Researcher: The target is a transport-associated protein from Leptolyngbya boryana, and the binder is a nanobody.

Target sequence: MTSSLLSKIPPERVGLTGEYDHSGLAKRVLQAFQAEFSSEELEGVRVTQRGKIVVLLGSVADDHMLARLVWIALRAEGAIGVETTGIRLK

Starting design: QVQLQESGGGLVQAGGSLTLSCAVSGLTLSNYNTGWFRQAPGKEREFVAAINWDRGLTYYTDSVKGRFTISRDNAKNTVFLQMNSLKPEDTAVYYCAARETPGGVYSILESSFSYWGQGTQVTVSS

Computed backbone of the complex, before any changes:
């Protein structure tokens, strides 16, 4: 039963298809990035998670792009915050 | 003891402008993310705008982008919300809020903010 599975899975561990996935939040965030940005724009960007915290790593073109990535990540189900200390501007 | 005090609210005609201020005492803004939330009558309190300490990046809910600007003056320990092109749907009590940001973690969830002002009423008449 999908509702029974969902009631037992912490939101940050819900995968792309509703299954348990330890990295579900990070994968859903990356998928949301890919829906809004091209692969060229996302080159050098990696997404991981530390529990309910989305961790962005790598490089982005400018602060405007960083702000957009952070905004998308903050709205992801199960996220309580976004860490950007691993991001550099190109 | 941390205290946040909003000011600058009032009655304004649609299309007008107001500047809200949030005077902060008992903490240094350099260690905190700060933001504004609002609550219209009969509605849940919603995120409006935030500014993070680290890079000074700003975030806005979609309905206010391009009309509202959040800023801060660290020397005065004060956060501002400039509201332009006001609409009747902007009518609400506006709350200043702050959260500690250990490790550079940003959040806009209402539940992540530990310190709140008492609110200031903004009323936009048509």
């Amino acid at each position: 039963m999908t509702s029974s599975l969902l009631s037992k899975i912490p939101p940050e561990r819900v995968g792309l298809t509703g299954e348990y996935d330890h990295s579900g939040l990070a994968k859903r965030v990356l998928q949301a990035f890919q829906a809004e940005f091209s692969s060229e724009e996302l080159e050098g960007v990696r997404v991981t998670q530390r529990g309910k915290i989305v961790v962005l790593l790598g490089s982005v073109a400018d602060d405007h792009m960083l702000a957009r990535l952070v905004w998308i990540a903050l709205r992801a189900e199960g996220a309580i915050g976004v860490e950007t200390t691993g991001i550099r501007l190109k | 003891q941390v205290q946040l005090q909003e000011s600058g609210g009032g009655l304004v005609q649609a299309g007008g402008s107001l500047t809200l201020s949030c005077a902060v005492s008992g903490l240094t803004l350099s260690n905190y993310n700060t933001g504004w939330f609002r609550q219209a009558p009969g509605k849940e309190r919603e995120f409006v705008a935030a500014i993070n300490w680290d890079r000074g990046l700003t975030y806005y809910t979609d309905s206010v982008k391009g009309r509202f600007t959040i800023s801060r003056d660290n020397a005065k320990n004060t956060v501002f919300l400039q509201m332009n092109s006001l609409k009747p749907e902007d009518t609400a009590v506006y709350y200043c809020a702050a959260r500690e940001t250990p490790g550079g973690v940003y959040s806009i969830l209402e539940s992540s903010f530990s310190y709140w002002g008492q609110g200031t009423q903004v009323t936009v008449s048509s």

How does the nanobody sit?

Modeller: Numbering each chain sequentially, without an antibody scheme, CDR2 lies against a helical face of the target. Binder Arg55 forms a salt bridge with target Asp63, touches Leu66 and hydrogen-bonds to the Ile87 backbone. Binder Leu57 rests on target Asp63, Leu66 and Ala67, and binder Tyr59 on Ala67, Val70 and Trp71. Framework Phe47 also meets that tryptophan.

In CDR3, Val105 contacts target Ile53, Gly81 and Glu83. Binder Tyr106 pairs backbones with target Val82 and touches Thr84, while binder Ser107 hydrogen-bonds to the target's Ile80 backbone. Binder Ile108 sits against target Trp71 and Leu74, and binder Leu109 against Ile80. These structures, and every gain, loss or tie that follows, are computed estimates rather than measurements.

Researcher: Can I order the binder with Leu57→Met + Ser107→Thr + Ile108→Pro without worrying about losing binding?

Modeller: No, predicted binding drops sharply. The candidate has no reliable placement on the target. All three swaps alter contacting residues. Proline could distort CDR3 and give up isoleucine's fit against target Trp71 and Leu74, but the blame can't be assigned to one swap.

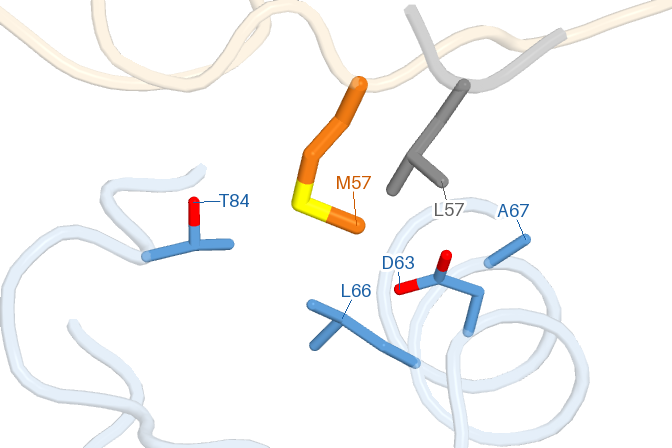
Leu57→Met near target Asp63, Leu66, Ala67 and Thr84, with the old side chain gray, the new one orange and target residues blue. The close-ups each come from a single predicted structure, whose polar contacts are dashed; the discussion ignores those that don't recur across predictions.

Researcher: Is Arg55→Lys + Leu57→Trp + Ser107→Asn expected to enhance or reduce affinity?

Modeller: It is expected to reduce it greatly, again with no dependable bound structure. Lysine keeps the charge that suits target Asp63 but offers fewer hydrogen bonds, tryptophan may crowd the helix, and asparagine may not fit beside target Ile80. Any of these could contribute.

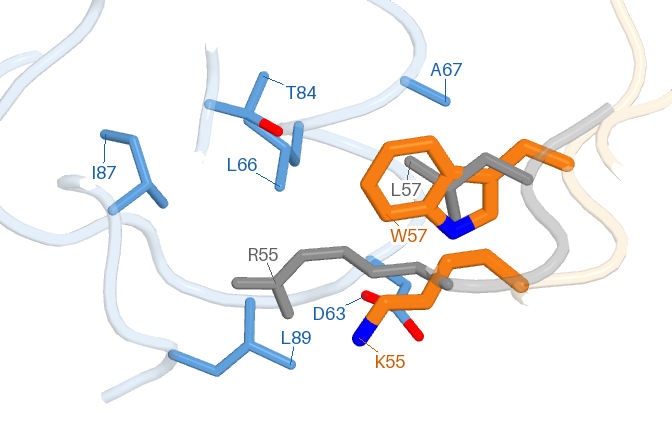
Leu57→Trp + Arg55→Lys near target Asp63, Leu66, Ala67, Thr84, Ile87 and Leu89.

Researcher: What does Trp53→Val do to affinity?

Modeller: Nothing meaningful, by the prediction, so the starting design remains the current lead. Neither residue at this CDR2 position holds a contact with the target, which may be why the large ring is dispensable. Elsewhere, binder Tyr106 gains packing against target Val82, while binder Val105 leaves target Ile53.

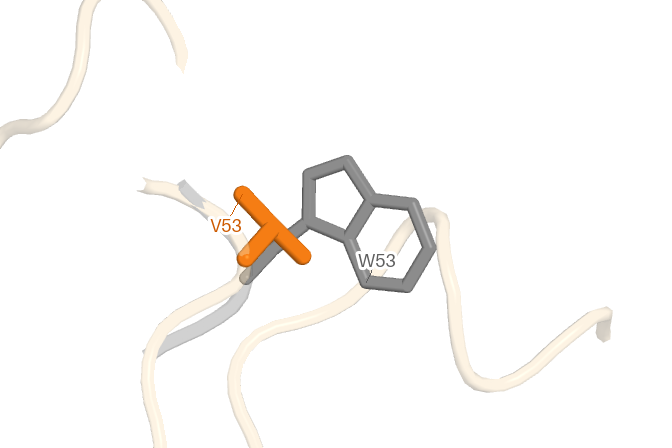
Trp53→Val, with no target residue close enough to draw.

Researcher: Is Asn33→Asp an upgrade?

Modeller: Yes, a large predicted upgrade, and it becomes the current lead. This CDR1 position makes no lasting target contact before or after. Binder Gly104 gains a backbone hydrogen bond to target Thr84, while binder Val105 loses target Ile53 and Gly81. The new negative charge may influence how CDR3 settles, but the contacts don't explain so large a gain.

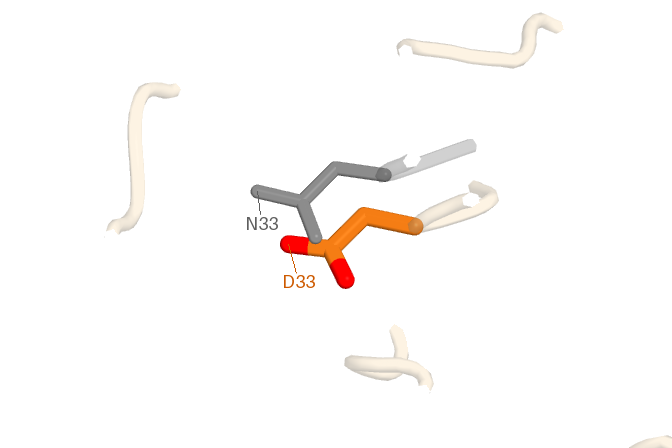
Asn33→Asp, with no target residue near enough to show.

Researcher: Could Tyr106→Trp cost the current lead some of its grip?

Modeller: Yes, the modelled grip loosens a great deal. In the lead, Tyr106 lies against target Val70 and Thr84. Tryptophan keeps Val70 and the backbone bond to Val82 but loses Thr84. Binder Gly104 also loses its new hydrogen bond, though binder Val105 regains target Ile53 and Gly81. The double ring may be too bulky for this site.

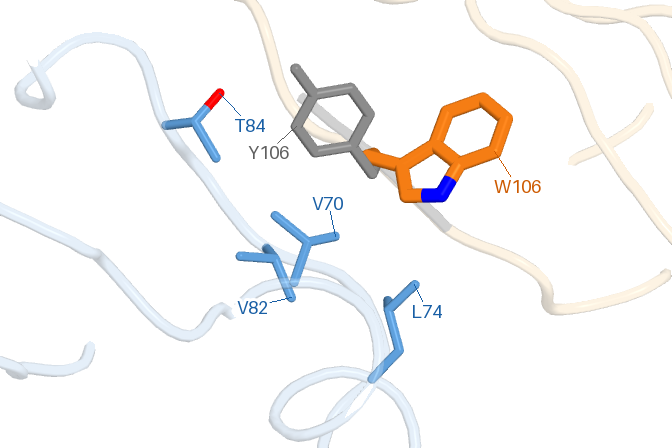
Tyr106→Trp among target Val70, Leu74, Val82 and Thr84.

Researcher: Can I order Tyr106→Phe without risking binding?

Modeller: Yes, binding is predicted to improve, and this becomes the current lead, with Asp33 retained. Phenylalanine keeps target Val70 and the Val82 backbone bond, and trades Thr84 for Leu74. Without the hydroxyl, the ring plausibly suits those hydrophobic neighbors better. Binder Leu57 picks up target Ala67 and binder Val105 recovers target Ile53 and Gly81, although binder Gly104 stops hydrogen-bonding to target Thr84.

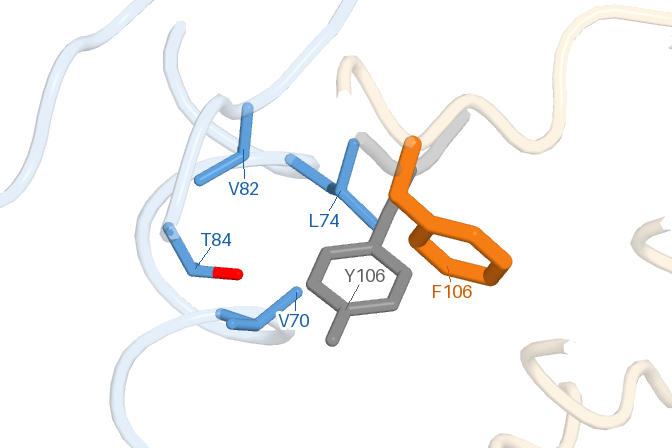
Tyr106→Phe among target Val70, Leu74, Val82 and Thr84.

Researcher: Should Thr34→Met + Glu100→Arg + Leu109→Gln enhance or reduce affinity?

Modeller: It is expected to do neither, so the lead stands. Binder positions 34 and 100 have no stable contact in either form. Gln109 rests against target Ile80 as leucine does, suggesting that a polar-tipped side chain can serve there. Binder Arg55 gains target Leu89, while binder Phe106 loses target Val70.

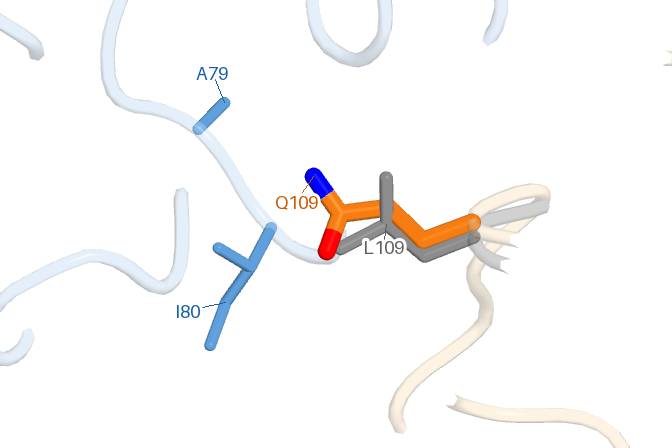
Leu109→Gln beside target Ala79 and Ile80.

Researcher: What does Gly104→Arg do to affinity?

Modeller: It lowers predicted affinity. Glycine only grazes the target from Val82 to Thr85, and arginine does no more, while binder Phe106 slips off target Val70. Glycine's flexibility may help CDR3 follow this stretch.

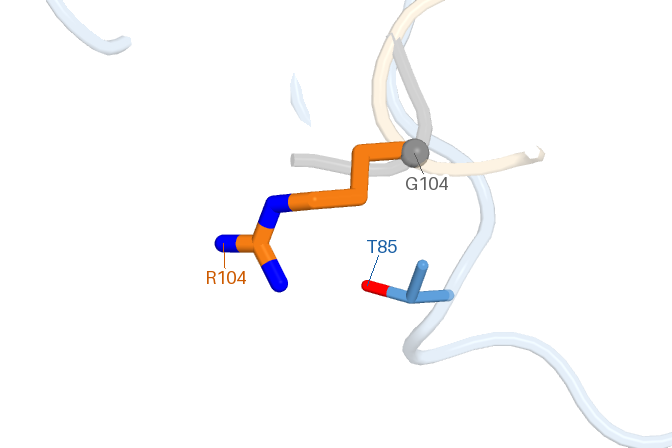
Gly104→Arg beside target Thr85.

Researcher: Is Arg55→Phe + Tyr59→Phe + Phe106→Met an upgrade?

Modeller: No, a predicted downgrade. Binder Phe55 touches target Leu66 and Leu89 but lacks the Asp63 salt bridge and the Ile87 hydrogen bond. Binder Met106 keeps target Val70 and its backbone pairing, but exchanges Leu74 for Thr84. Binder Phe59 retains tyrosine's contacts. That points toward positions 55 and 106 without separating them.

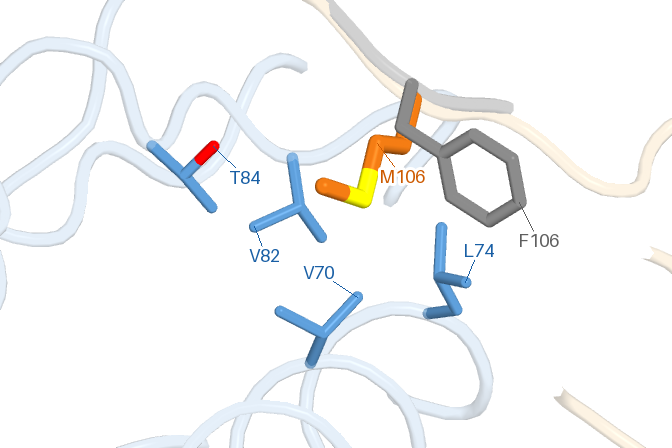
Phe106→Met among target Val70, Leu74, Val82 and Thr84.

Researcher: Could Leu57→Tyr + Phe106→Val + Ile108→Met cost the binder some grip?

Modeller: Yes, the computed grip is far looser, and no trustworthy bound arrangement emerges. The original residues cover the target helix from Asp63 to Leu74. Tyrosine adds bulk, valine shortens the reach and methionine is more flexible, so the fit could suffer at any of the three sites.

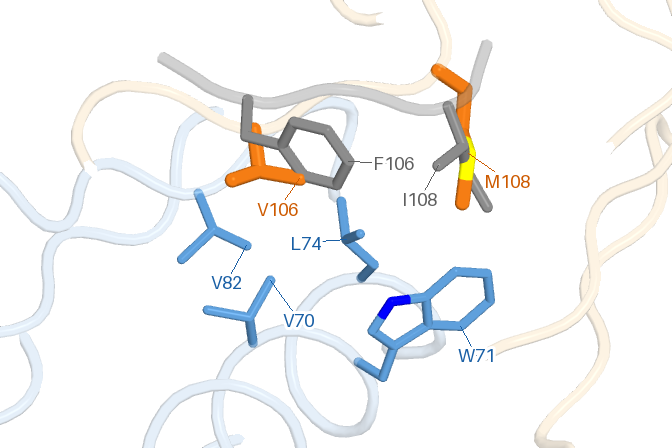
Phe106→Val + Ile108→Met near target Val70, Trp71, Leu74 and Val82.

Researcher: Can I order Ser107→His without worrying about binding?

Modeller: No, binding is predicted to fall steeply. Serine hydrogen-bonds to the target's Ile80 backbone, whereas the histidine candidate can't be placed with confidence. A ring may not fit where the chains come so close.

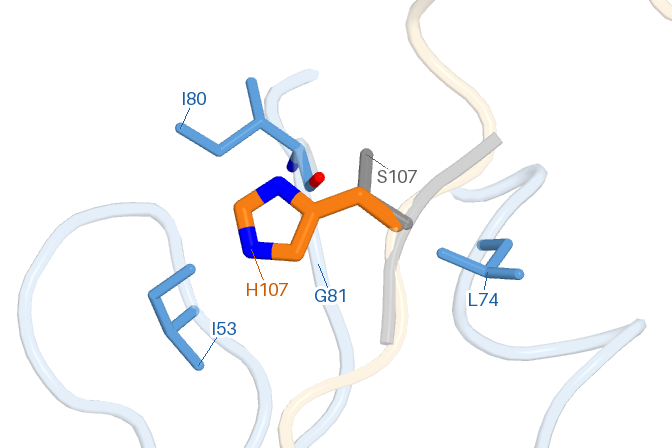
Ser107→His near target Ile53, Leu74, Ile80 and Gly81.

Researcher: Is Gly103→Ser + Gly104→His + Leu109→Trp expected to enhance or reduce affinity?

Modeller: It is expected to reduce it, despite new contacts. Binder His104 settles against target Thr85, and binder Trp109 keeps target Ile80 while hydrogen-bonding to the Ala79 backbone. However, position 103 loses its faint touch on target Glu83 and Thr85, and binder Phe106 loses target Val70. Replacing both glycines may strain the loop, though the tryptophan could also be responsible.

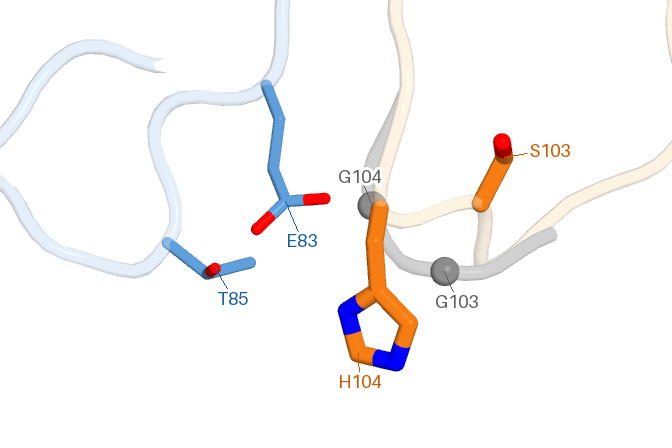
Gly104→His + Gly103→Ser beside target Glu83 and Thr85.

Researcher: What does Ser107→Arg do to affinity?

Modeller: It lowers predicted affinity drastically, leaving no credible bound structure. Like histidine, arginine is much larger than serine. Both can donate hydrogen bonds, so the likely need beside the target's Ile80 backbone is serine's small size and geometry.

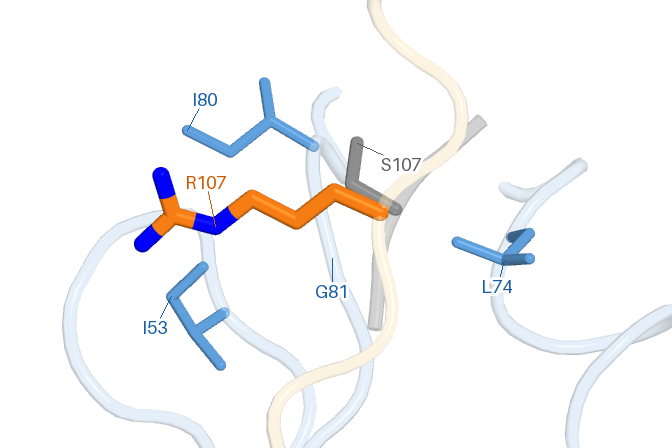
Ser107→Arg near target Ile53, Leu74, Ile80 and Gly81.

Researcher: Is Pro102→Glu + Leu109→Gln + Ser111→Asp an upgrade?

Modeller: Yes, a predicted upgrade, and all three swaps join the current lead. Binder Gln109 preserves the contact with target Ile80, and binder Arg55 gains target Leu89. Positions 102 and 111 make no persistent contact before or after. Added negative charge or altered loop flexibility might help, but the contacts don't settle it, and no single swap can take the credit.

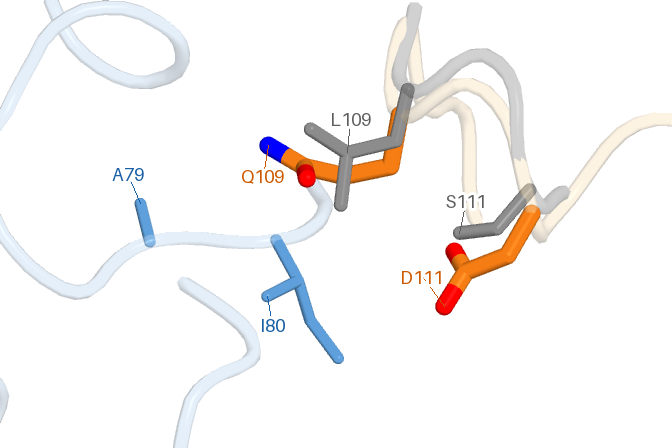
Leu109→Gln + Ser111→Asp with target Ala79 and Ile80.

Researcher: Could Glu100→Arg alone cost this lead some grip?

Modeller: No, the modelled grip stays about as before, and the lead keeps glutamate. Neither side chain engages the target. Since reversing this charge matters so little, a more negative CDR3 doesn't appear to be better in itself.

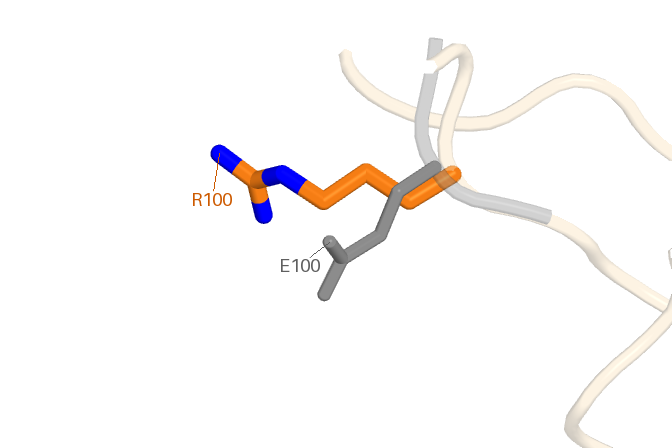
Glu100→Arg, with no target residue within drawing range.

Researcher: Can I order Arg55→Tyr without fear of losing binding?

Modeller: No, predicted binding drops heavily. The lead's arginine bridges to target Asp63 and touches Leu89. Tyrosine keeps Leu89 and adds target Leu66 and a hydrogen bond to the Ile87 backbone, but forfeits the salt bridge. The earlier Phe55 candidate loses it too, suggesting that the charge pair is worth more than aromatic packing.

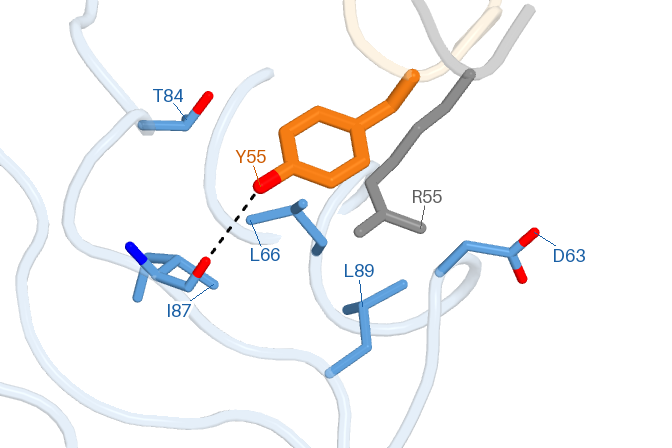
Arg55→Tyr near target Asp63, Leu66, Thr84, Ile87 and Leu89.

Researcher: Is Ser114→Gln likely to enhance or reduce affinity?

Modeller: Neither is expected, and the swap isn't kept. Both residues, late in CDR3, lack a regular target contact, so the longer polar side chain seems to have little to gain or disturb.

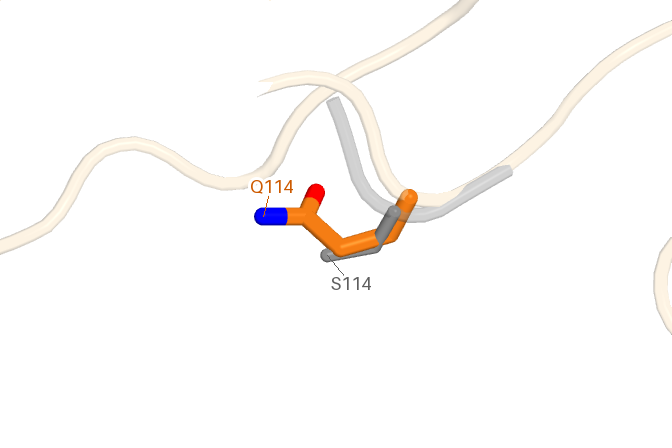
Ser114→Gln, with no target residue close enough to appear.

Researcher: What does Tyr59→Phe alone do to affinity?

Modeller: Predicted affinity holds steady, and the lead keeps tyrosine. Either ring lies against target Ala67, Val70 and Trp71, so the hydroxyl appears unnecessary. This also supports tracing the earlier loss in the candidate containing Phe59 to position 55, position 106 or both.

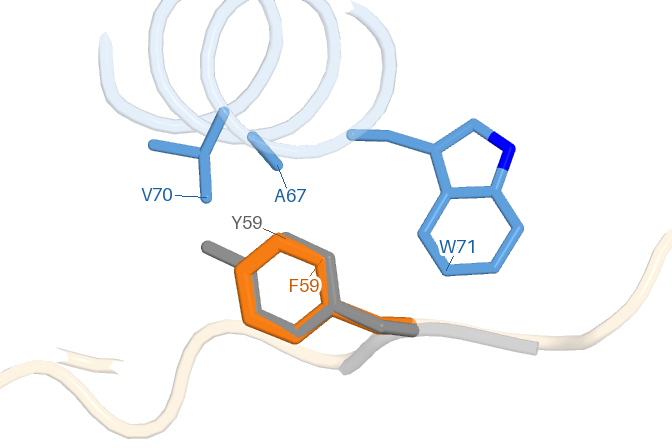
Tyr59→Phe against target Ala67, Val70 and Trp71.

Researcher: Which design is best overall?

Modeller: The one carrying Asn33→Asp + Pro102→Glu + Tyr106→Phe + Leu109→Gln + Ser111→Asp. It is predicted to bind far better than the start. Its interface is modelled with confidence and includes a salt bridge from framework Asp62 to target Arg75.

Final design: QVQLQESGGGLVQAGGSLTLSCAVSGLTLSNYDTGWFRQAPGKEREFVAAINWDRGLTYYTDSVKGRFTISRDNAKNTVFLQMNSLKPEDTAVYYCAARETEGGVFSIQEDSFSYWGQGTQVTVSS

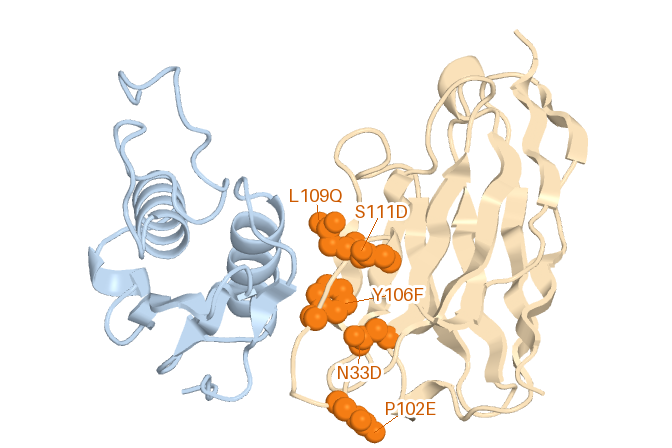
The whole final complex, with the target pale blue, the binder pale orange and the side chains that differ from the start as orange spheres.

Researcher: What does this target want from a binder?

Modeller: The predictions favor hydrophobic cover for the target helix from Ala67 to Leu74, supplied by binder Phe47, Leu57, Ile108 and either tyrosine or phenylalanine at 59. At binder position 106, which pairs backbones with target Val82, they favor phenylalanine reaching Leu74, ahead of tyrosine and especially tryptophan. They also favor two polar anchors on the binder: Arg55 opposite target Asp63, and a small Ser107 at the target's Ile80 backbone.

Away from direct contact, they favor binder Asp33, and Glu102 with Asp111 when accompanied by Gln109, which still meets target Ile80. They argue against bulk at binder position 107, aromatic replacements for Arg55, large residues in place of Gly104, and reshaping several hydrophobic contacts at once.